The target is a HEAT repeat domain-containing protein from Sulfolobaceae.

Target sequence: MEMDKEKVLNILRNSSNLPLDLIRRLLSDKDKDIKHEAWNYVISNVRDKDFLLELLSFHDTGTRYRAWNSVPEFVERGILTLEEVIKRKEHFLEMLKDSNKVVRALSWYVTLKPLLEMNVVSLGEVLSYSPFLCELINSEFHEVVEGVMQEFKITCKFI

Starting nanobody, numbered sequentially along the chain: QVQLVESGGGLVQAGGSLRLSCAASGSISDFNSMGWYRQAPGKQRELVATILDRGGTDYADSVKGRFTISRDNAKNTVYLQMNSLKPEDTAVYYCRHRDYTEFDVIDYWGQGTQVTVSS

A model of the two together, with the target as the first chain:
């Protein structure tokens, strides 16, 4: 069934009990505005633990990024436990080498520091992924890479 | 969409100072870089300085120690304090705002403001 983009956005913005199967589909939608609003719906309305844990390994890498970026809030609010998050940390570590350069860069720049502070990951684990950060040094992410290198004392070596 | 309003350019004597401002408005990502590029006549646009939303800075070698970039995140405004100006600093200075979203990187550019340093 075809739905107008404006109608989908309006439903997401004004509803509170949409079916989780619908939300799951919209979280991988090709339209970035729909995907973004579906995430806003999740943050505001979804407290189902199994669904939120599924998002930490979600197939759409942009949604998985948003899920990991929200982990500090989910733990602080008691929605997820630290143990549940630590058990799934490999799904975050994979994002530090993600083929989507935006997701990779933002995982290093935005998501990493809170997860280090919460001891979800250790600096030793993260530093083994530093070659993947360094691949982005000569890209539109140059400023981000420099910022991350400076914060965590990473040196990029190139052959 | 992001709109940029630049101010603070003008004519100044060598050794003088200017402060450029650029205010961003519209749909601004929480994760962004703001900065200044400049273009002298017949030359390519070159980096002057950038600053990340979290404060990390980068400067061209030719301006280190003389220029300072800063930002006010509450106003989405970036500033460039230019001290000890030299005639070779004469250029059109462009504000650039770079948004980082989980989908793409989007650059927005100002109209440019002329800085002229006379000897």
């Amino acid at each position: 069934m075809e739905m107008d983009k404006e109608k989908v956005l309006n439903i997401l913005r004004n509803s509170s009990n949409l079916p989780l199967d619908l939300i799951r589909r919209l979280l991988s939608d090709k339209d970035k505005d729909i995907k973004h609003e579906a995430w806003n719906y999740v943050i505001s309305n979804v407290r189902d633990k199994d669904f939120l844990l599924e998002l930490l390994s979600f197939h759409d890498t942009g949604t998985r990024y948003r899920a990991w970026n929200s982990v500090p809030e989910f733990v602080e609010r008691g929605i997820l436990t630290l143990e549940e998050v630590i058990k799934r940390k490999e799904h975050f570590l994979e994002m530090l080498k993600d083929s989507n350069k935006v997701v990779r860069a933002l995982s290093w720049y935005v998501t990493l520091k809170p997860l280090l502070e919460m001891n979800v990951v250790s600096l030793g684990e993260v530093l083994s992924y530093s070659p993947f950060l360094c691949e982005l040094i000569n890209s539109e992410f140059h400023e981000v890479v420099e910022g991350v290198m400076q914060e965590f004392k990473i040196t990029c070596k190139f052959i | 969409q992001v709109q940029l309003v630049e101010s603070g350019g003008g004519l100044v004597q060598a050794g003088g100072s200017l402060r450029l401002s650029c205010a961003a408005s519209g749909s601004i990502s929480d994760f962004n870089s703001m900065g200044w590029y400049r273009q002298a006549p017949g030359k390519q646009r070159e980096l002057v300085a950038t600053i990340l939303d979290r404060g990390g800075t980068d400067y061209a070698d030719s301006v280190k120690g003389r220029f300072t970039i800063s930002r006010d995140n509450a106003k989405n405004t970036v500033y460039l304090q230019m001290n000890s100006l030299k005639p070779e600093d004469t250029a059109v200075y462009y504000c650039r705002h770079r948004d980082y979203t989980e989908f793409d990187v989007i650059d927005y550019w100002g109209q440019g403001t002329q800085v002229t340093v006379s000897s």

Every structure and outcome here comes from computation, and no affinity has been measured.

Relative to the starting design, L52P/D53E/R98Y/F103L is predicted to strongly disfavor complex formation. Originally, the binder's L52 rests against target Y109, E143 and V144, its D53 and R98 hydrogen-bond to target Y109 and the E140 backbone, and its F103 lies against target K32 and K35. The mutant has no reliable pose, so no single replacement can be blamed.

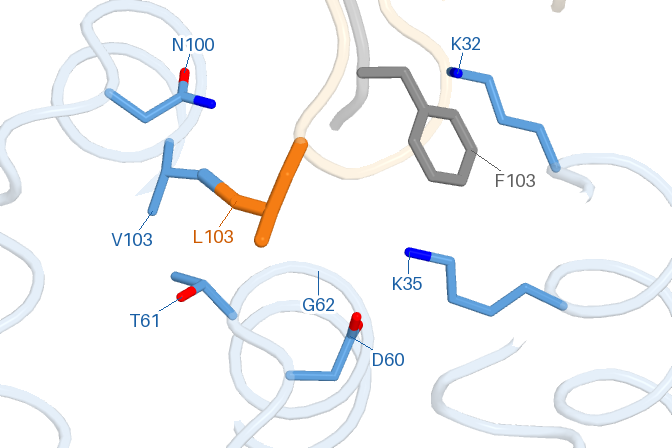
F103L near target K32 and K35, with the old side chain in gray, the new one in orange and target residues in blue. These views use one predicted model apiece and draw its polar contacts as dashes; the text counts only contacts that most of the models share.

The binder with F31Y/Y100F/D104V is expected to underperform the starting design by a wide margin. It adds a hydroxyl beside target Y109 and V110, removes one from the tyrosine that hydrogen-bonds to target E143, and gives up a salt bridge to target K32. Again the model finds no convincing pose.

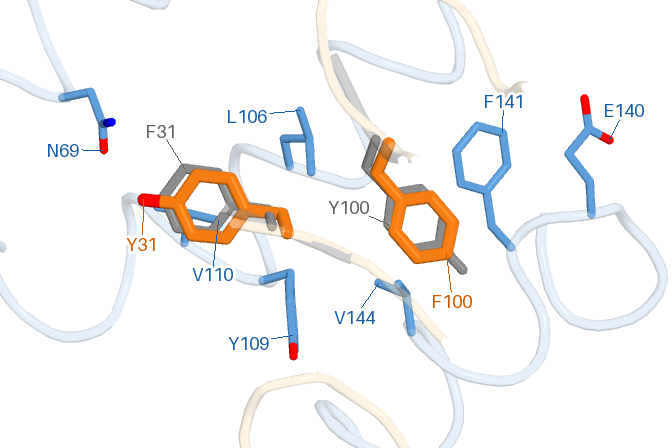
Y100F and F31Y, with target L106, Y109, V110, F141 and V144.

Predicted binding improves after Y100F/T101Y/E102D/F103T, and this mutant becomes the best design so far. In the CDR3 loop, F100 loses the hydrogen bond to target E143 but adds target L106 to its contacts with F141 and V144. Y101 reaches target K32 and D33, where threonine hardly met the target at all. D102 keeps the salt bridge to target R66 and adds one to K35, despite the like charge of D60 nearby. T103 moves from the lysines to target N100. The credit belongs to all four together.

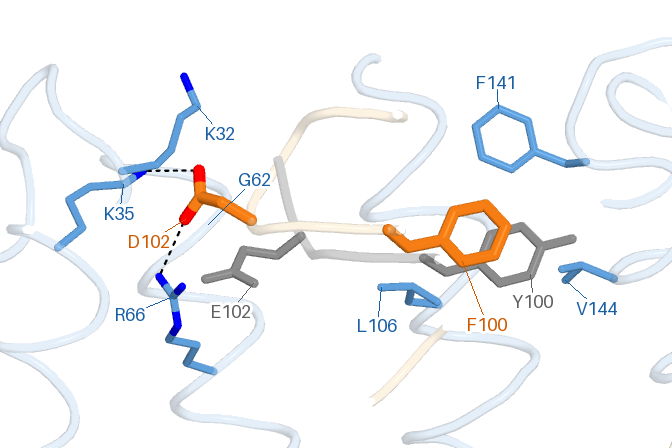
E102D and Y100F, with target K32, K35, R66, L106, F141 and V144.

With F31H/D58V/R96Q in place, modelled binding rises, and these replacements are carried forward too. In CDR1, H31 adds target Y109 to the contacts phenylalanine made with L106 and V110. In CDR2, V58 trades a hydrogen bond to target H142 for packing against H142 and E143. Q96 gives up arginine's salt bridge to target E143. Removing an aspartate beside that glutamate may ease repulsion, though the replacement is not tested alone.

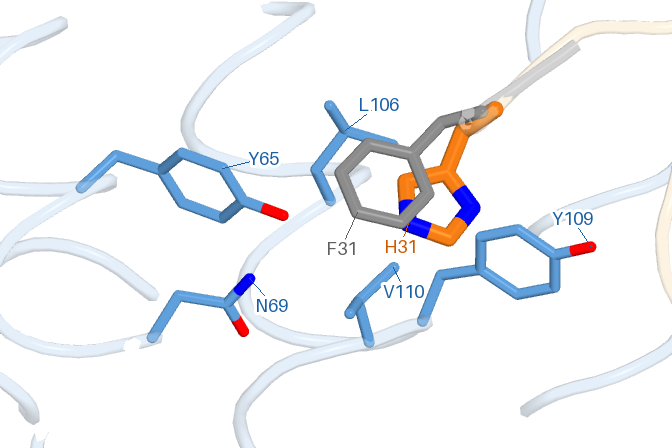
F31H, with target L106, Y109 and V110.

T50S/R98K/Y101Q is likely a setback. S50 scarcely reaches target E143, to which threonine hydrogen-bonded, and Q101 loses tyrosine's hold on target K32 and D33. The binder's D102 also loses its salt bridge to target K35. K98 keeps the bond to the target's E140 backbone and gains a salt bridge to E143, apparently too little to compensate.

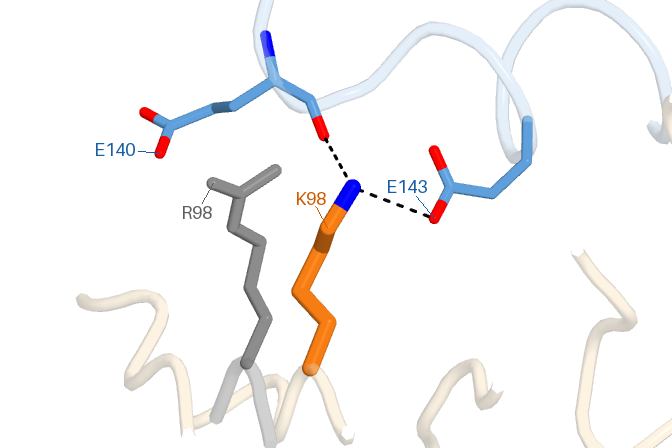
R98K, with target E140 and E143.

The sequence containing D53S is predicted to bind far more loosely. Aspartate both hydrogen-bonds to target Y109 and packs against it, while serine makes no lasting contact. The binder's neighboring R54 also loses its bond to the Y109 backbone. As the only replacement here, it suggests that the carboxylate helps anchor CDR2 on that tyrosine.

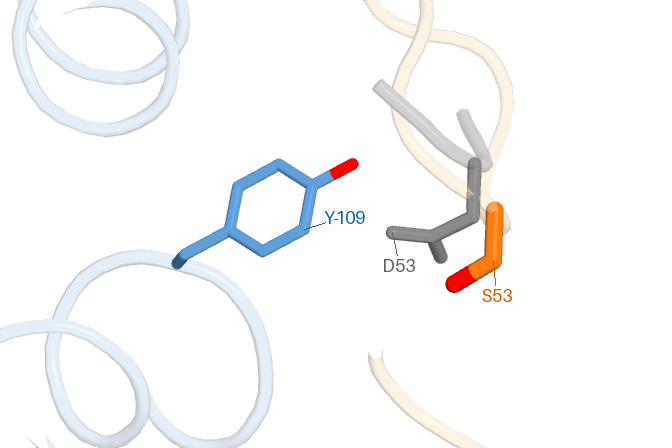
D53S, with target Y109.

Against the best design so far, L52V/R98A/Y101W/D102L seems to strongly disfavor the modelled complex. It shortens the leucine beside target Y109, strips the arginine from E140, enlarges the ring at K32 and removes the acid that pairs with K35 and R66. Leucine is a poor chemical match for those positive charges, but without a dependable pose the cause stays open.

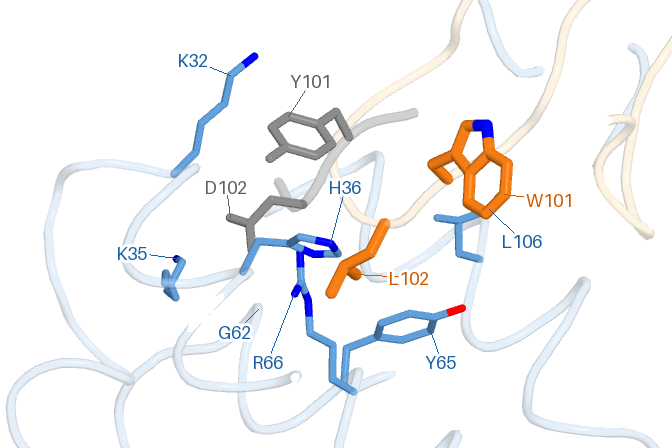
D102L and Y101W, with target K32, K35, H36 and R66.

The binder with L52P/D53E/Y101R/V105P falls far short of the best design so far in the prediction. The pose shifts, and P52 keeps target Y109 but loses E143 and V144. E53 only grazes Y109, suggesting that the acid's length matters as well as its charge. R101 loses target K32 and D33, and P105 leaves target E140 and F141 for V102.

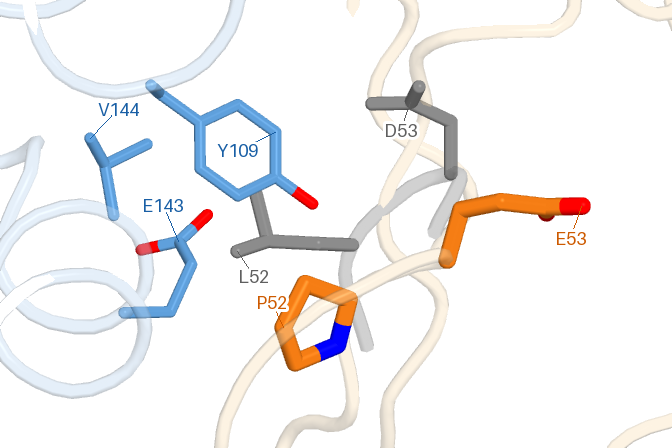
L52P and D53E, with target Y109, E143 and V144.

Computed binding deteriorates sharply after L52G/T57P/V58D/T103F. Glycine removes the side chain lying against target Y109, proline constrains the backbone at a position with no steady contact, aspartate returns beside target E143, and a ring replaces the threonine at target N100. No trustworthy pose emerges to separate these effects.

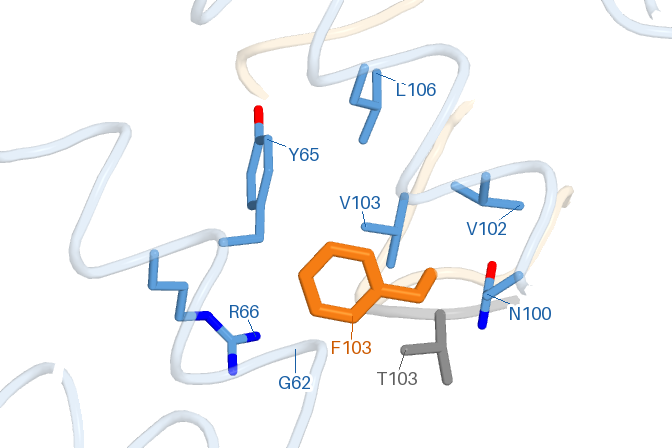
T103F, with target Y65, R66, N100 and V102.

With H31V/V58D/D102E in place, predicted binding falls steeply. V31 loses histidine's contact with target V110, and D58 puts a negative charge next to target E143, a plausible penalty. E102 keeps both salt bridges and adds a hydrogen bond to target H36, but the binder's Y101 loses its bond to target D33.

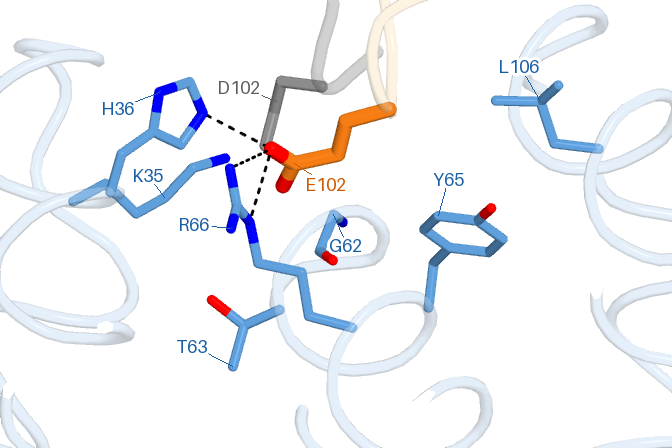
D102E, with target K35, H36, Y65 and R66.

F100L is likely an improvement, and it gives the new best design so far. Phenylalanine sits against target L106 and F141, whereas leucine sits against L106 and V144, and the pose shifts. The binder's R54 gains a salt bridge to target E151, although it also approaches the positive K113. The smaller hydrophobic side chain may let the whole binder settle differently, so the benefit need not be local.

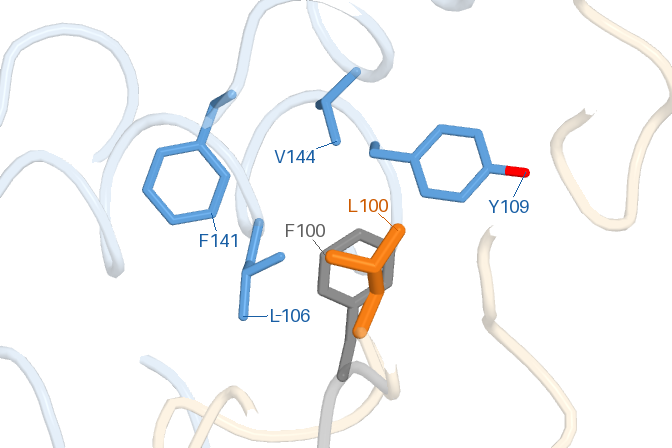
F100L, with target L106, Y109, F141 and V144 and the old binder laid onto the new pose.

The sequence containing H31I/T57H/T103Y is expected to bind about as tightly, so the best design so far stands. I31 adds target Y109 to its contact with V110, and H57 keeps threonine's backbone hydrogen bond to target Q150. Y103 spreads across target G62, Y65, R66 and V103 and bonds to K35, while the binder's D102 loses its bond to target H36. The added contacts bring no net gain.

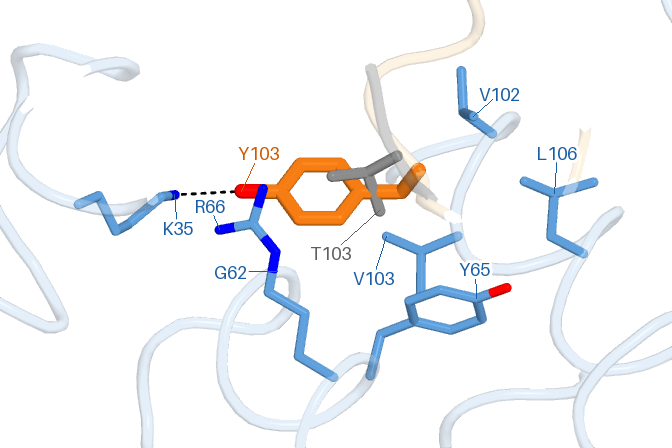
T103Y, with target K35, G62, Y65, R66 and V103.

Relative to the best design so far, L100Y/Y101T/D102E/T103F is predicted to strongly disfavor binding. It restores the starting CDR3 residues at these four positions, and the pose shifts. Y100 picks up target F141, but T101 loses the backbone bond to target Y65. E102 keeps target R66 but not H36, and F103 leaves target Y65 and V102 for K32 and K35.

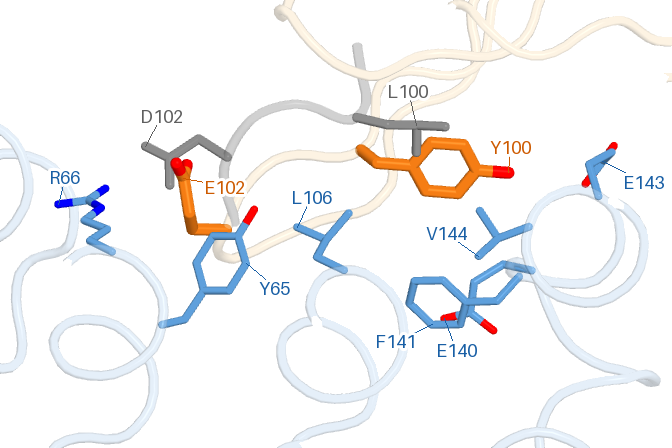
L100Y and D102E, with target Y65, R66, L106, F141 and V144.

The binder with L100F/Y101I/D104G is modelled to underperform the best design so far by a long way. F100 regains target F141, but I101 loses the bond to target Y65, and G104 forfeits aspartate's hydrogen bond to target H36 and salt bridge to R66. As in the previous mutant, the pose shifts and the binder's R54 leaves target K113.

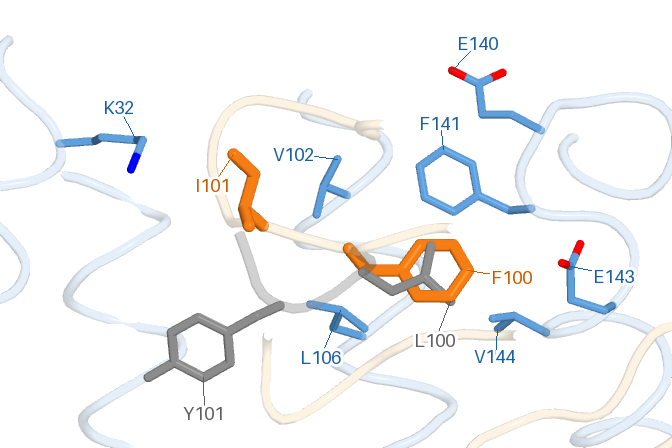
L100F and Y101I, with target V102, L106, F141 and V144 and the old binder laid onto the new pose.

Predicted binding worsens greatly after T57P/V58D/D102P/T103F. Proline has no backbone NH to donate, which could matter where the binder's T57 bonds to target Q150. D58 faces target E143 and E146, P102 removes an acid from target H36 and R66, and F103 adds bulk by target Y65. With no credible pose, these remain possible explanations.

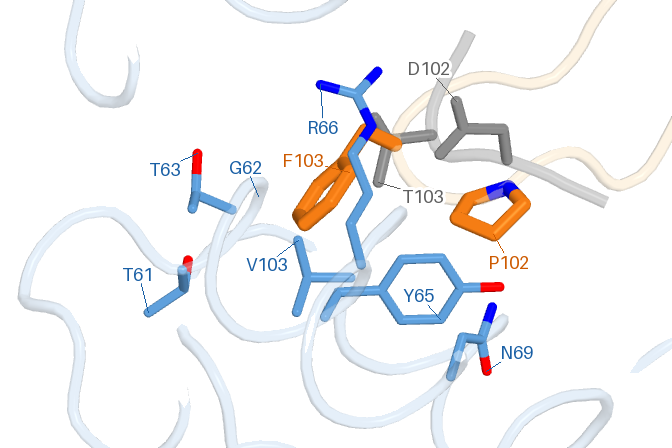
T103F and D102P near target Y65, R66 and N69, with the mutant laid onto the earlier design's pose.

The best design overall carries F31H/D58V/R96Q/Y100L/T101Y/E102D/F103T. It is predicted to bind far better than the start, with a confidently modelled interface.

Final sequence: QVQLVESGGGLVQAGGSLRLSCAASGSISDHNSMGWYRQAPGKQRELVATILDRGGTVYADSVKGRFTISRDNAKNTVYLQMNSLKPEDTAVYYCQHRDLYDTDVIDYWGQGTQVTVSS

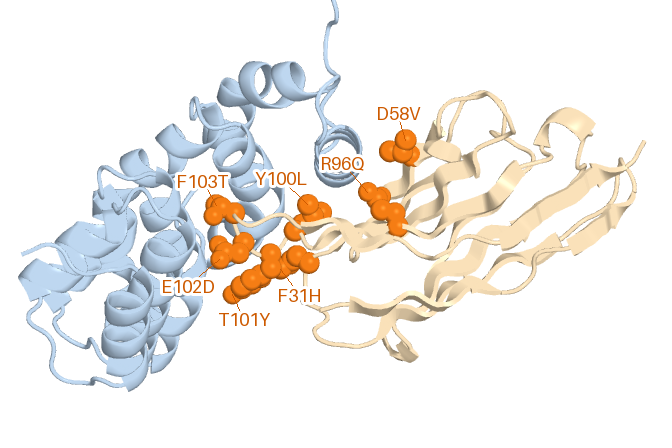
The final complex, with the target in pale blue, the binder in pale orange and side chains that differ from the start as orange spheres.

The predictions favor a binder that holds target Y109 with leucine at 52, aspartate at 53 and arginine at 54. At binder position 100, facing target L106 and V144, they prefer leucine to phenylalanine. D53 and L100 have the firmest support, since each is compared with an alternative in isolation.

The other preferences are inferred from combined replacements. The target's H36 and R66 suit aspartates at binder 102 and 104, while its acidic E140, E143 and E146 suit arginine at 98 and an uncharged valine at 58. Tyrosine appears favored at 101, and positions 31, 57 and 103 seem to allow some variety. The predictions argue against serine at 53 and, more tentatively, against shrinking L52, returning an acid to 58, removing the CDR3 acids or putting proline into the contact loops.